A proline on a loop of TraF, a bacterial plasmid transfer protein, was the most distinctive residue of this site. Its nonpolar ring offered a surface for side chains to close around, and its backbone carbonyl could accept a hydrogen bond.

The target sequence: MSRFQRLTKYVAIGGGAALLLAGAAYLAGAKVNTTKSIPVGLYWKSNAPVEKGAYVMFCPPQVGVFSDAKERGYIAGGFCPGDYGYMMKRVLAAKGDEVAITDAGVRVNGGLLPHSALIKADPSGRPLPRYQSDSYTLGTAEVLLMSDVSDTSFDGRYFGPVNRSQIITVIRPVLTW

The starting design, a helical minibinder of 66 residues: QNYRKMRKDFFNYFEKKFGDDPELRRQYDEIREKYGGSDSDTDVEENADYLREYDALAKDMIRQMQ

Co-folded model of the target and the binder:
């Protein structure tokens, strides 16, 4: 066996093993986030309850604001109902929390959330939706899904709370940056 | 149309909202190198090229909103 044939064999075996390991990790619950809406990196699915502070994967509801968002590219295609892709956000308000959404940002129980100010238009100049509300208290099935690290996240600052039934799983950060 | 002003306004918007994303920064730097110093308000083909590349970058910026 030539040096070239040995090198080709080792590269093929190494590549095949890496693909098997990645597939096994995915089936075991590994989730990768590549956008800045939550810290970029590796997460793992968890059976932890949906609580304020948790990172979650959810399916966007099939209502008008999410239909427009899918068309504009704020939501990817995928395996959710309506061919929507999963979104990954953080639960920043839940049942019993008082929420107010204004241009200056989102307040939860009077506290302004970081990086939550509304932007008027997307990078293409299209107006972003405005879910403005007086202060109100979230019901038992409601969650506010947000980024707390991105000024440009498409999240609950624009579409308001969603029903917690839209959440597929809690995810926990493993290695993020 | 004043394409020089439009390009400068876009470059400022990017720096304020997206400038620290490494992948978007790379795409932005390519557009800025091609069009950022150009005195080409009357060059129809260059302005069409700019608009196509701008649209591609805007789509990637929009993906980062996901």
């Amino acid at each position: 066996m030539s040096r070239f044939q040995r090198l080709t064999k080792y590269v093929a075996i190494g590549g095949g093993a890496a693909l098997l390991l990645a597939g096994a990790a995915y089936l075991a619950g590994a989730k990768v986030n590549t956008t800045k809406s939550i810290p970029v990196g590796l997460y793992w699915k968890s059976n932890a309850p949906v609580e304020k502070g948790a990172y979650v994967m959810f399916c966007p509801p099939q209502v008008g604001v999410f239909s427009d968002a899918k068309e504009r590219g704020y939501i990817a295609g995928g395996f959710c109902p309506g061919d929507y892709g999963y979104m990954m956000k953080r639960v920043l308000a839940a049942k019993g929390d008082e929420v107010a959404i204004t241009d200056a940002g989102v307040r939860v129980n009077g506290g302004l959330l970081p990086h939550s100010a509304l932007i008027k238009a997307d990078p293409s100049g299209r107006p972003l939706p405005r879910y403005q509300s007086d202060s109100y208290t979230l019901g038992t099935a409601e969650v506010l899904l947000m980024s707390d690290v991105s000024d440009t996240s498409f999240d609950g600052r624009y579409f308001g709370p969603v029903n917690r039934s839209q959440i597929i799983t809690v995810i926990r950060p493993v290695l993020t940056w | 149309q004043n394409y020089r002003k439009m390009r400068k306004d876009f470059f400022n918007y990017f720096e304020k909202k997206f400038g620290d994303d490494p992948e978007l920064r790379r795409q932005y730097d390519e557009i800025r190198e091609k069009y950022g110093g150009s005195d080409s308000d009357t060059d129809v083909e260059e302005n069409a090229d700019y608009l196509r590349e701008y649209d591609a970058l805007a789509k990637d910026m929009i993906r980062q909103m996901q």

Nothing was measured in the lab: every structure was predicted, and every effect was judged from those predictions. Each candidate was built on, and compared with, the best design so far, called the baseline.

## Candidate 1: I62F/Q66G

The binder's Ile62, in helix 3, rested against that proline, Pro123, and the target's Gly73 and Tyr74. Its terminal Gln66 hydrogen-bonded to the target's Thr35, Ser37 and Gly73 and lay against Tyr74 and Ala76. The takeaway for I62F/Q66G was that predicted binding deteriorated sharply. No reliable complex emerged. Phenylalanine may have been too bulky, or glycine may have given up too much contact.

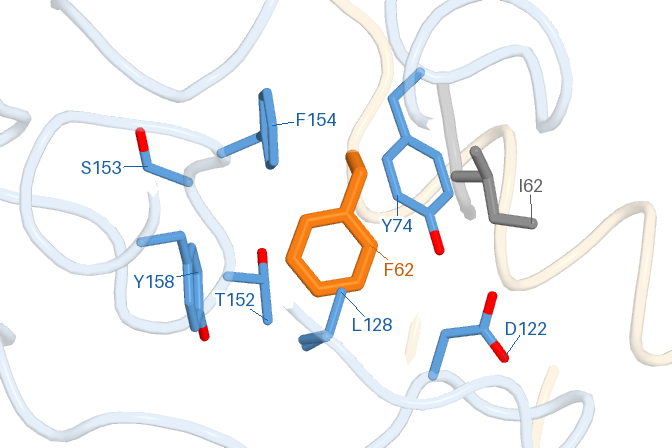
I62F near the target's Tyr74, Asp122 and Phe154, with the old side chain gray, the new one orange and target residues blue. Throughout, dashed lines are the polar contacts of just the one model drawn; the text counts only contacts that most of the models share.

## Candidate 2: Y13K/M65H

The binder's Tyr13, in helix 1, touched Pro123. Its Met65 nestled among the target's Tyr74, Asp122, Pro123, Leu128 and Phe154, with backbone hydrogen bonds to Ser37 and Phe154. The Y13K/M65H form was predicted to perform far worse than the baseline. Its placement was uncertain. Both edits brought polar groups to largely nonpolar contacts, so either could have been responsible.

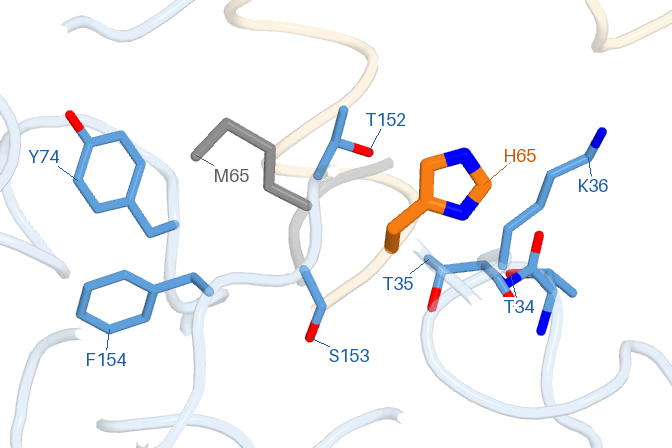
M65H, laid onto the earlier pose, near the target's Lys36, Tyr74 and Phe154.

## Candidate 3: D20Q/Y54M

The backbone of the binder's loop residue Asp20 hydrogen-bonded to the target's Lys36, while Tyr54 in helix 3 bonded to the Pro123 backbone. With D20Q/Y54M introduced, modelled binding stayed about the same, and the baseline stood. Gln20 hydrogen-bonded to the target's His115 and the backbones of Val149 and Asp151, whereas Met54 made no lasting contact. Gains and losses may have cancelled, or neither may have mattered much.

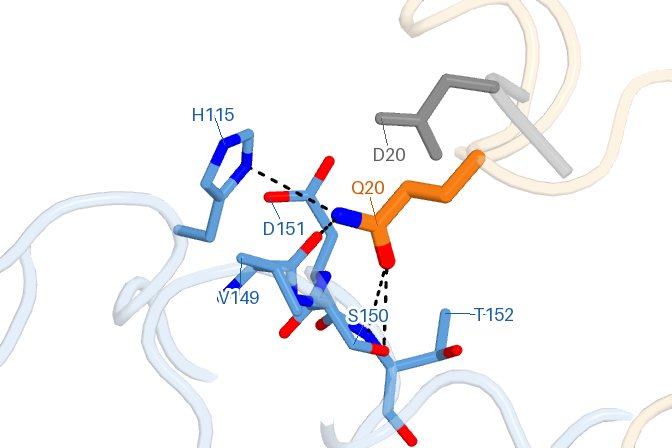
D20Q, with the old binder laid onto the new pose, near the target's His115, Val149 and Asp151.

## Candidate 4: D20S/M65L

These edits replaced the binder's Asp20, beside Lys36, and Met65, in the pocket by Tyr74 and Phe154. As a result of D20S/M65L, predicted affinity fell steeply. The binder could not be placed reliably. Leucine is nonpolar but branched, so it may have fitted the pocket poorly, although Ser20 could also have contributed.

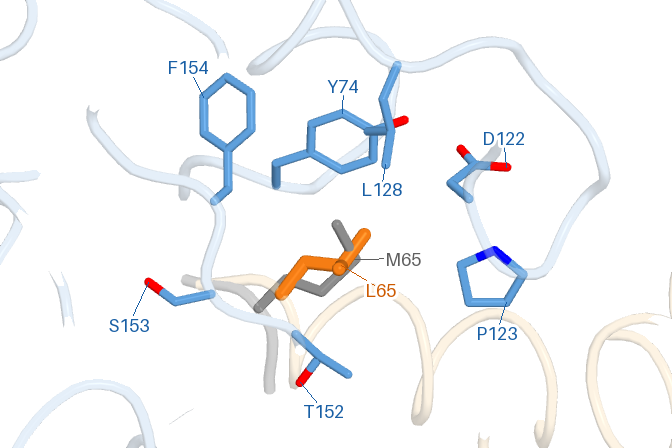
M65L among the target's Tyr74, Pro123, Leu128 and Phe154.

## Candidate 5: M65S

Here the binder's pocket residue Met65 was changed alone. With M65S, computed binding suffered badly. There was no trustworthy pose, and this time the loss belonged to one position. Small, polar serine presumably left the greasy space between Tyr74, Leu128 and Phe154 unfilled.

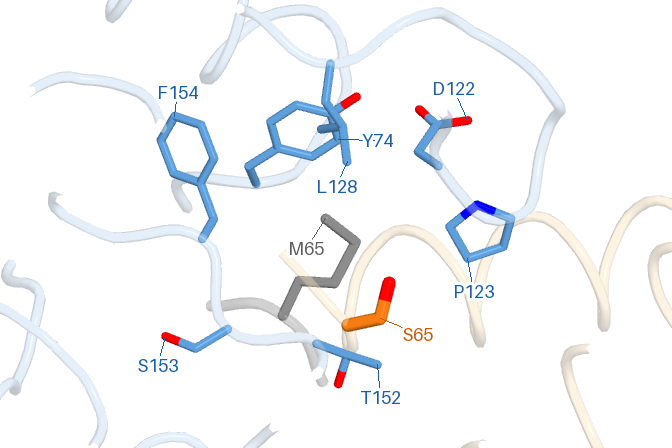
M65S, laid onto the earlier pose, among the target's Tyr74, Leu128 and Phe154.

## Candidate 6: R63Q/M65V

The binder's Arg63 hydrogen-bonded to the target's Thr34, close to where Met65 entered its pocket. In the R63Q/M65V variant, the predicted hold on the target was much weaker. Again no dependable complex formed. The share of Gln63 was unknown, but valine, like histidine, leucine and serine, lacks methionine's long, flexible, unbranched chain, which the pocket probably required.

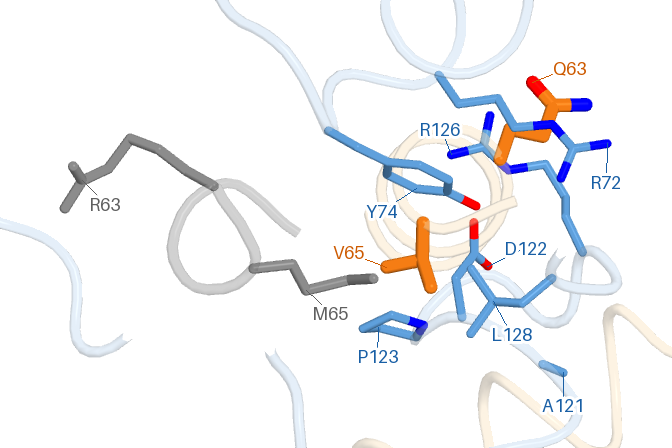
R63Q/M65V, laid onto the earlier pose, near the target's Arg72, Tyr74 and Pro123.

## Candidate 7: D49R

The binder's Asp49, in helix 3, had no regular contact with TraF. The takeaway for D49R was that predicted binding improved greatly, and this became the baseline. Arg49 made no lasting contact either, and Arg63 lost its bond to Thr34, so the contacts did not explain the gain. Reversing the charge may have steadied the binder's own fold or altered longer-range electrostatics.

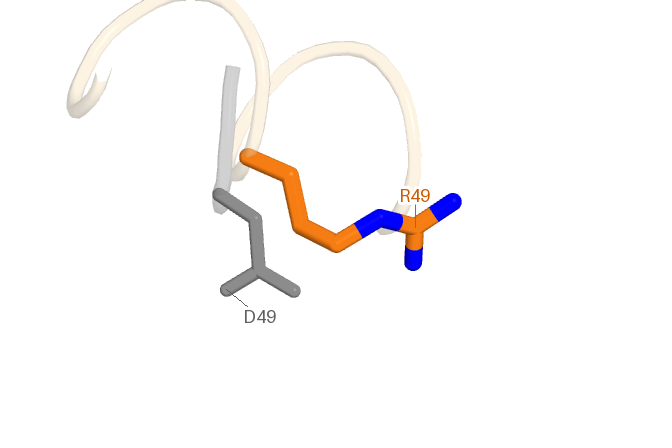
D49R, with no target residue close enough to draw.

## Candidate 8: D55E/A58Q

In the binder's helix 3, Asp55 stood clear of the target and Ala58 sat against Pro123. The D55E/A58Q form performed far worse than the baseline in prediction. Glu55 stayed clear, while Gln58 touched Pro123 and Ser124 and hydrogen-bonded to the Pro123 backbone. The binder's Asp21 gained a salt bridge to Lys36, but Tyr54 lost its bond to Pro123, and Gln66 left Ala76. The larger glutamine may have disturbed a close fit, though neither edit was tested alone.

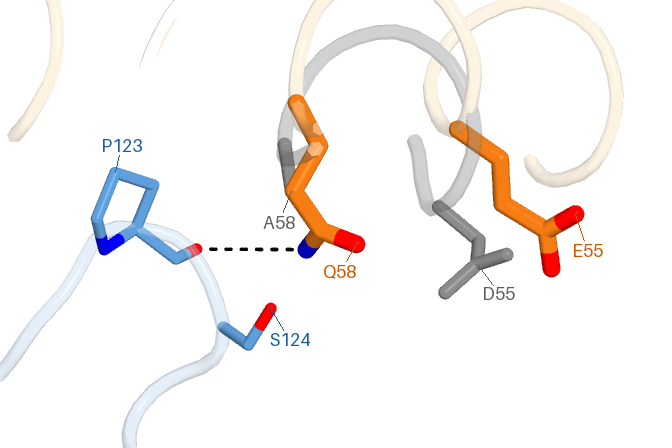
D55E/A58Q beside the target's Pro123 and Ser124.

## Candidate 9: K17Y/Y50F

The binder's Lys17, in helix 1, leaned on the target's Ile119, while Tyr50 in helix 3 had no persistent target contact. With K17Y/Y50F introduced, modelled binding improved, and both edits joined D49R in the baseline. Tyr17 kept the Ile119 contact and Phe50 stayed off the interface. The binder's Tyr13 now touched Ala121, and the Met65 backbone regained a bond to Ser37. An aromatic ring plausibly suited isoleucine better than lysine had, but Phe50 may have helped within the binder.

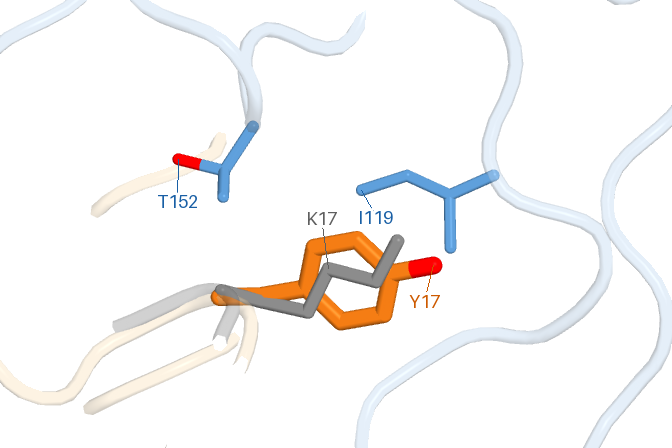
K17Y beside the target's Ile119 and Thr152.

## Candidate 10: F18Y

The binder's Phe18, in helix 1, lay against Pro123 and Thr152. After F18Y, predicted affinity held, and the baseline was kept. Tyr18 touched the same residues, suggesting that the ring did the work and the hydroxyl was merely tolerated. Nearby, Met65 lost contact with Thr152 and gained a backbone bond to the target's Lys89.

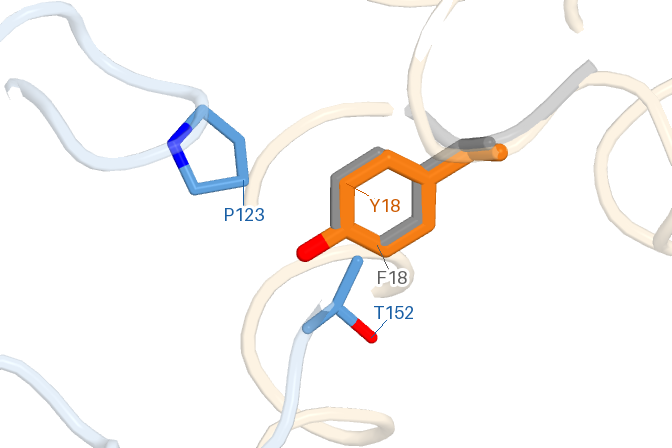
F18Y beside the target's Pro123 and Thr152.

## Candidate 11: T42D

The binder's Thr42 sat in a loop, out of regular contact with TraF. With T42D, computed binding was essentially unaffected, and the edit was dropped. Asp42 found no partner, probably being too remote, although the Met65 bond to Ser37 lapsed.

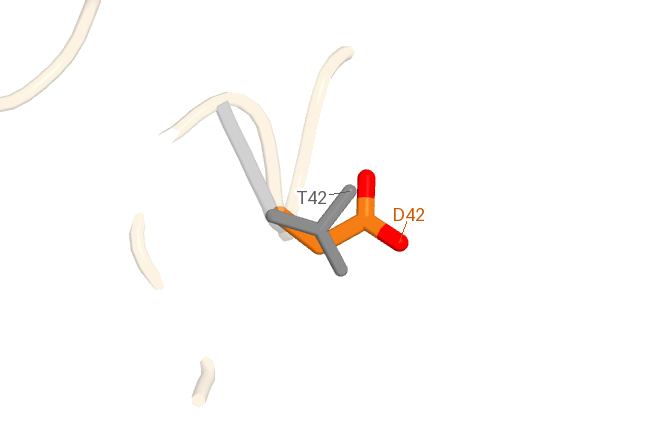
T42D, with no target residue within drawing range.

## Candidate 12: A56K

The binder's Ala56 belonged to helix 3 but did not engage the target. In the A56K variant, the predicted hold was about unchanged, so the baseline remained. Lys56 made no lasting contact, though Arg63 recovered its bond to Thr34. Added positive charge on this helix was apparently not enough in itself.

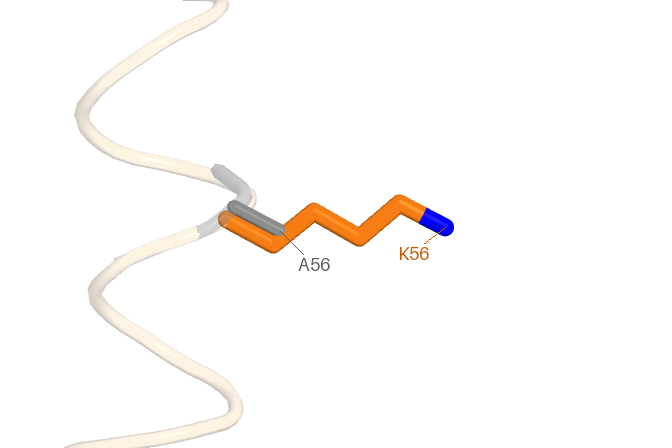
A56K, with no target residue near enough to show.

## Candidate 13: G37D

The binder's Gly37 was a loop residue with no consistent target contact. The takeaway for G37D was that predicted binding held steady, and it was not carried forward. Asp37 also stayed off the target, and the loop seemed to tolerate a less flexible residue.

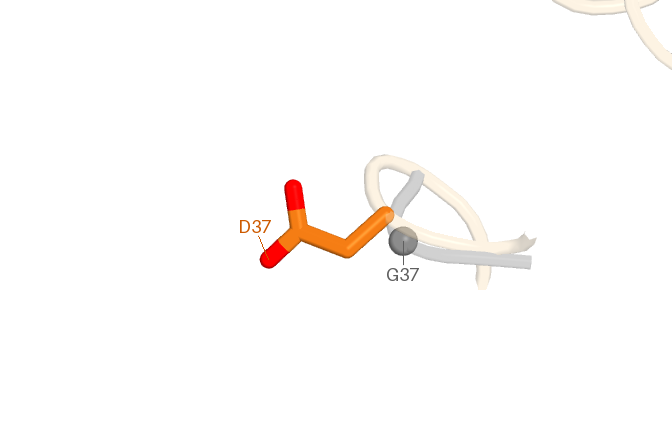
G37D, with no target residue close enough to appear.

## Candidate 14: F18Y/Y54R

The binder's Phe18 touched Pro123 and Thr152, and Tyr54 hydrogen-bonded to the Pro123 backbone. The F18Y/Y54R form was predicted to perform on a par with the baseline, which stayed in place. Tyr18 preserved the ring contacts, while Arg54 made no stable contact. Together with Y54M, this suggested that the Tyr54 bond was dispensable.

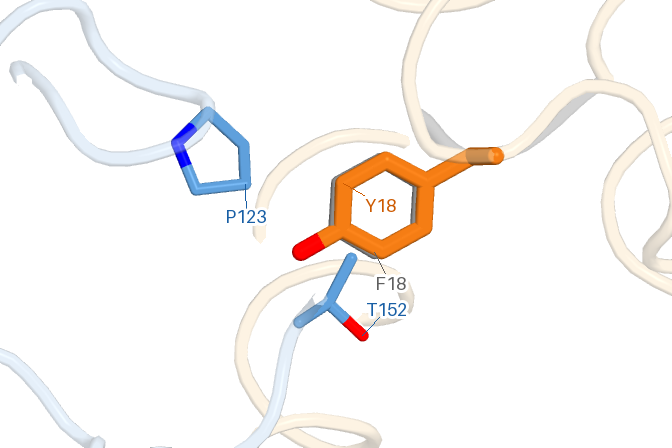
F18Y near the target's Pro123 and Thr152.

## Candidate 15: D29E

The binder's Asp29, in helix 2, lay outside the interface. With D29E introduced, modelled binding stayed about level, and the edit was not kept. Glu29 carried the same charge and likewise found no target partner, which probably explained the indifference.

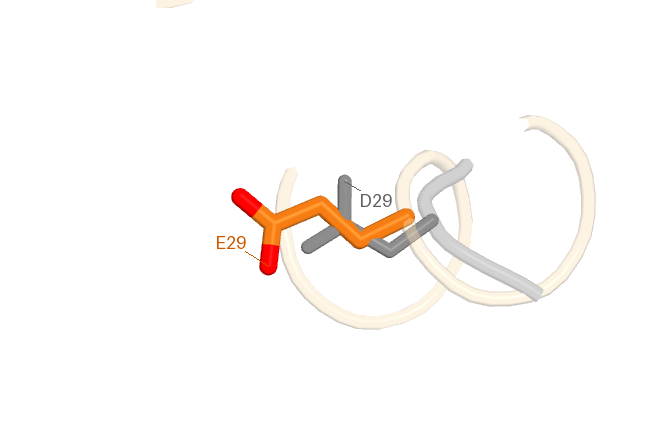
D29E, with no target residue in drawing range.

## What the target wanted

The best design was K17Y/D49R/Y50F, with a confidently modelled interface and far better predicted binding than the start.

Its sequence: QNYRKMRKDFFNYFEKYFGDDPELRRQYDEIREKYGGSDSDTDVEENARFLREYDALAKDMIRQMQ

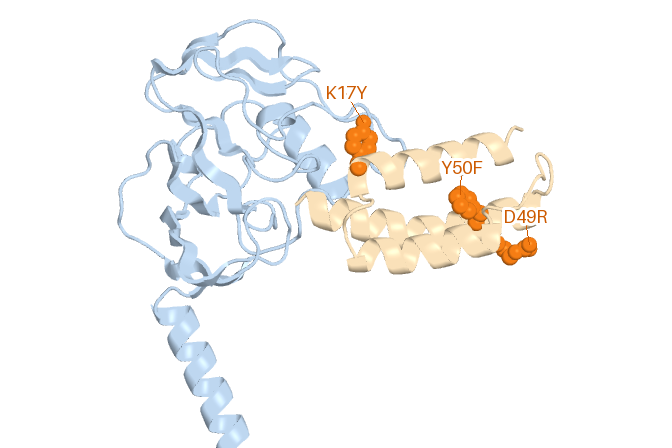
The final complex, with the target pale blue, the binder pale orange and the changed side chains as orange spheres.

Above all, the predictions favored methionine at binder position 65, set among the target's Tyr74, Pro123, Thr152 and Phe154. Every candidate that replaced it lost its pose. The binder's Gln64 and Gln66 held the target's Thr35 to Ser37 loop through hydrogen bonds.

Around Pro123, the favored arrangement was a nonpolar collar from the binder: aromatic rings at 13 and 18, small Ala58, Met61 and Ile62. Tyr17 extended it over the target's Ile119. Larger residues at 58 or 62, lysine at 13 and glycine at 66 warranted caution, although each was tried only alongside another edit.

Away from the interface, the predictions favored Arg49, for reasons the contacts did not reveal, and Phe50 in company with Tyr17. Binder positions 29, 37, 42, 54 and 56 tolerated the changes tried. Extra hydrogen bonds did not by themselves improve predicted binding, and the predictions favored leaving the close nonpolar fit undisturbed.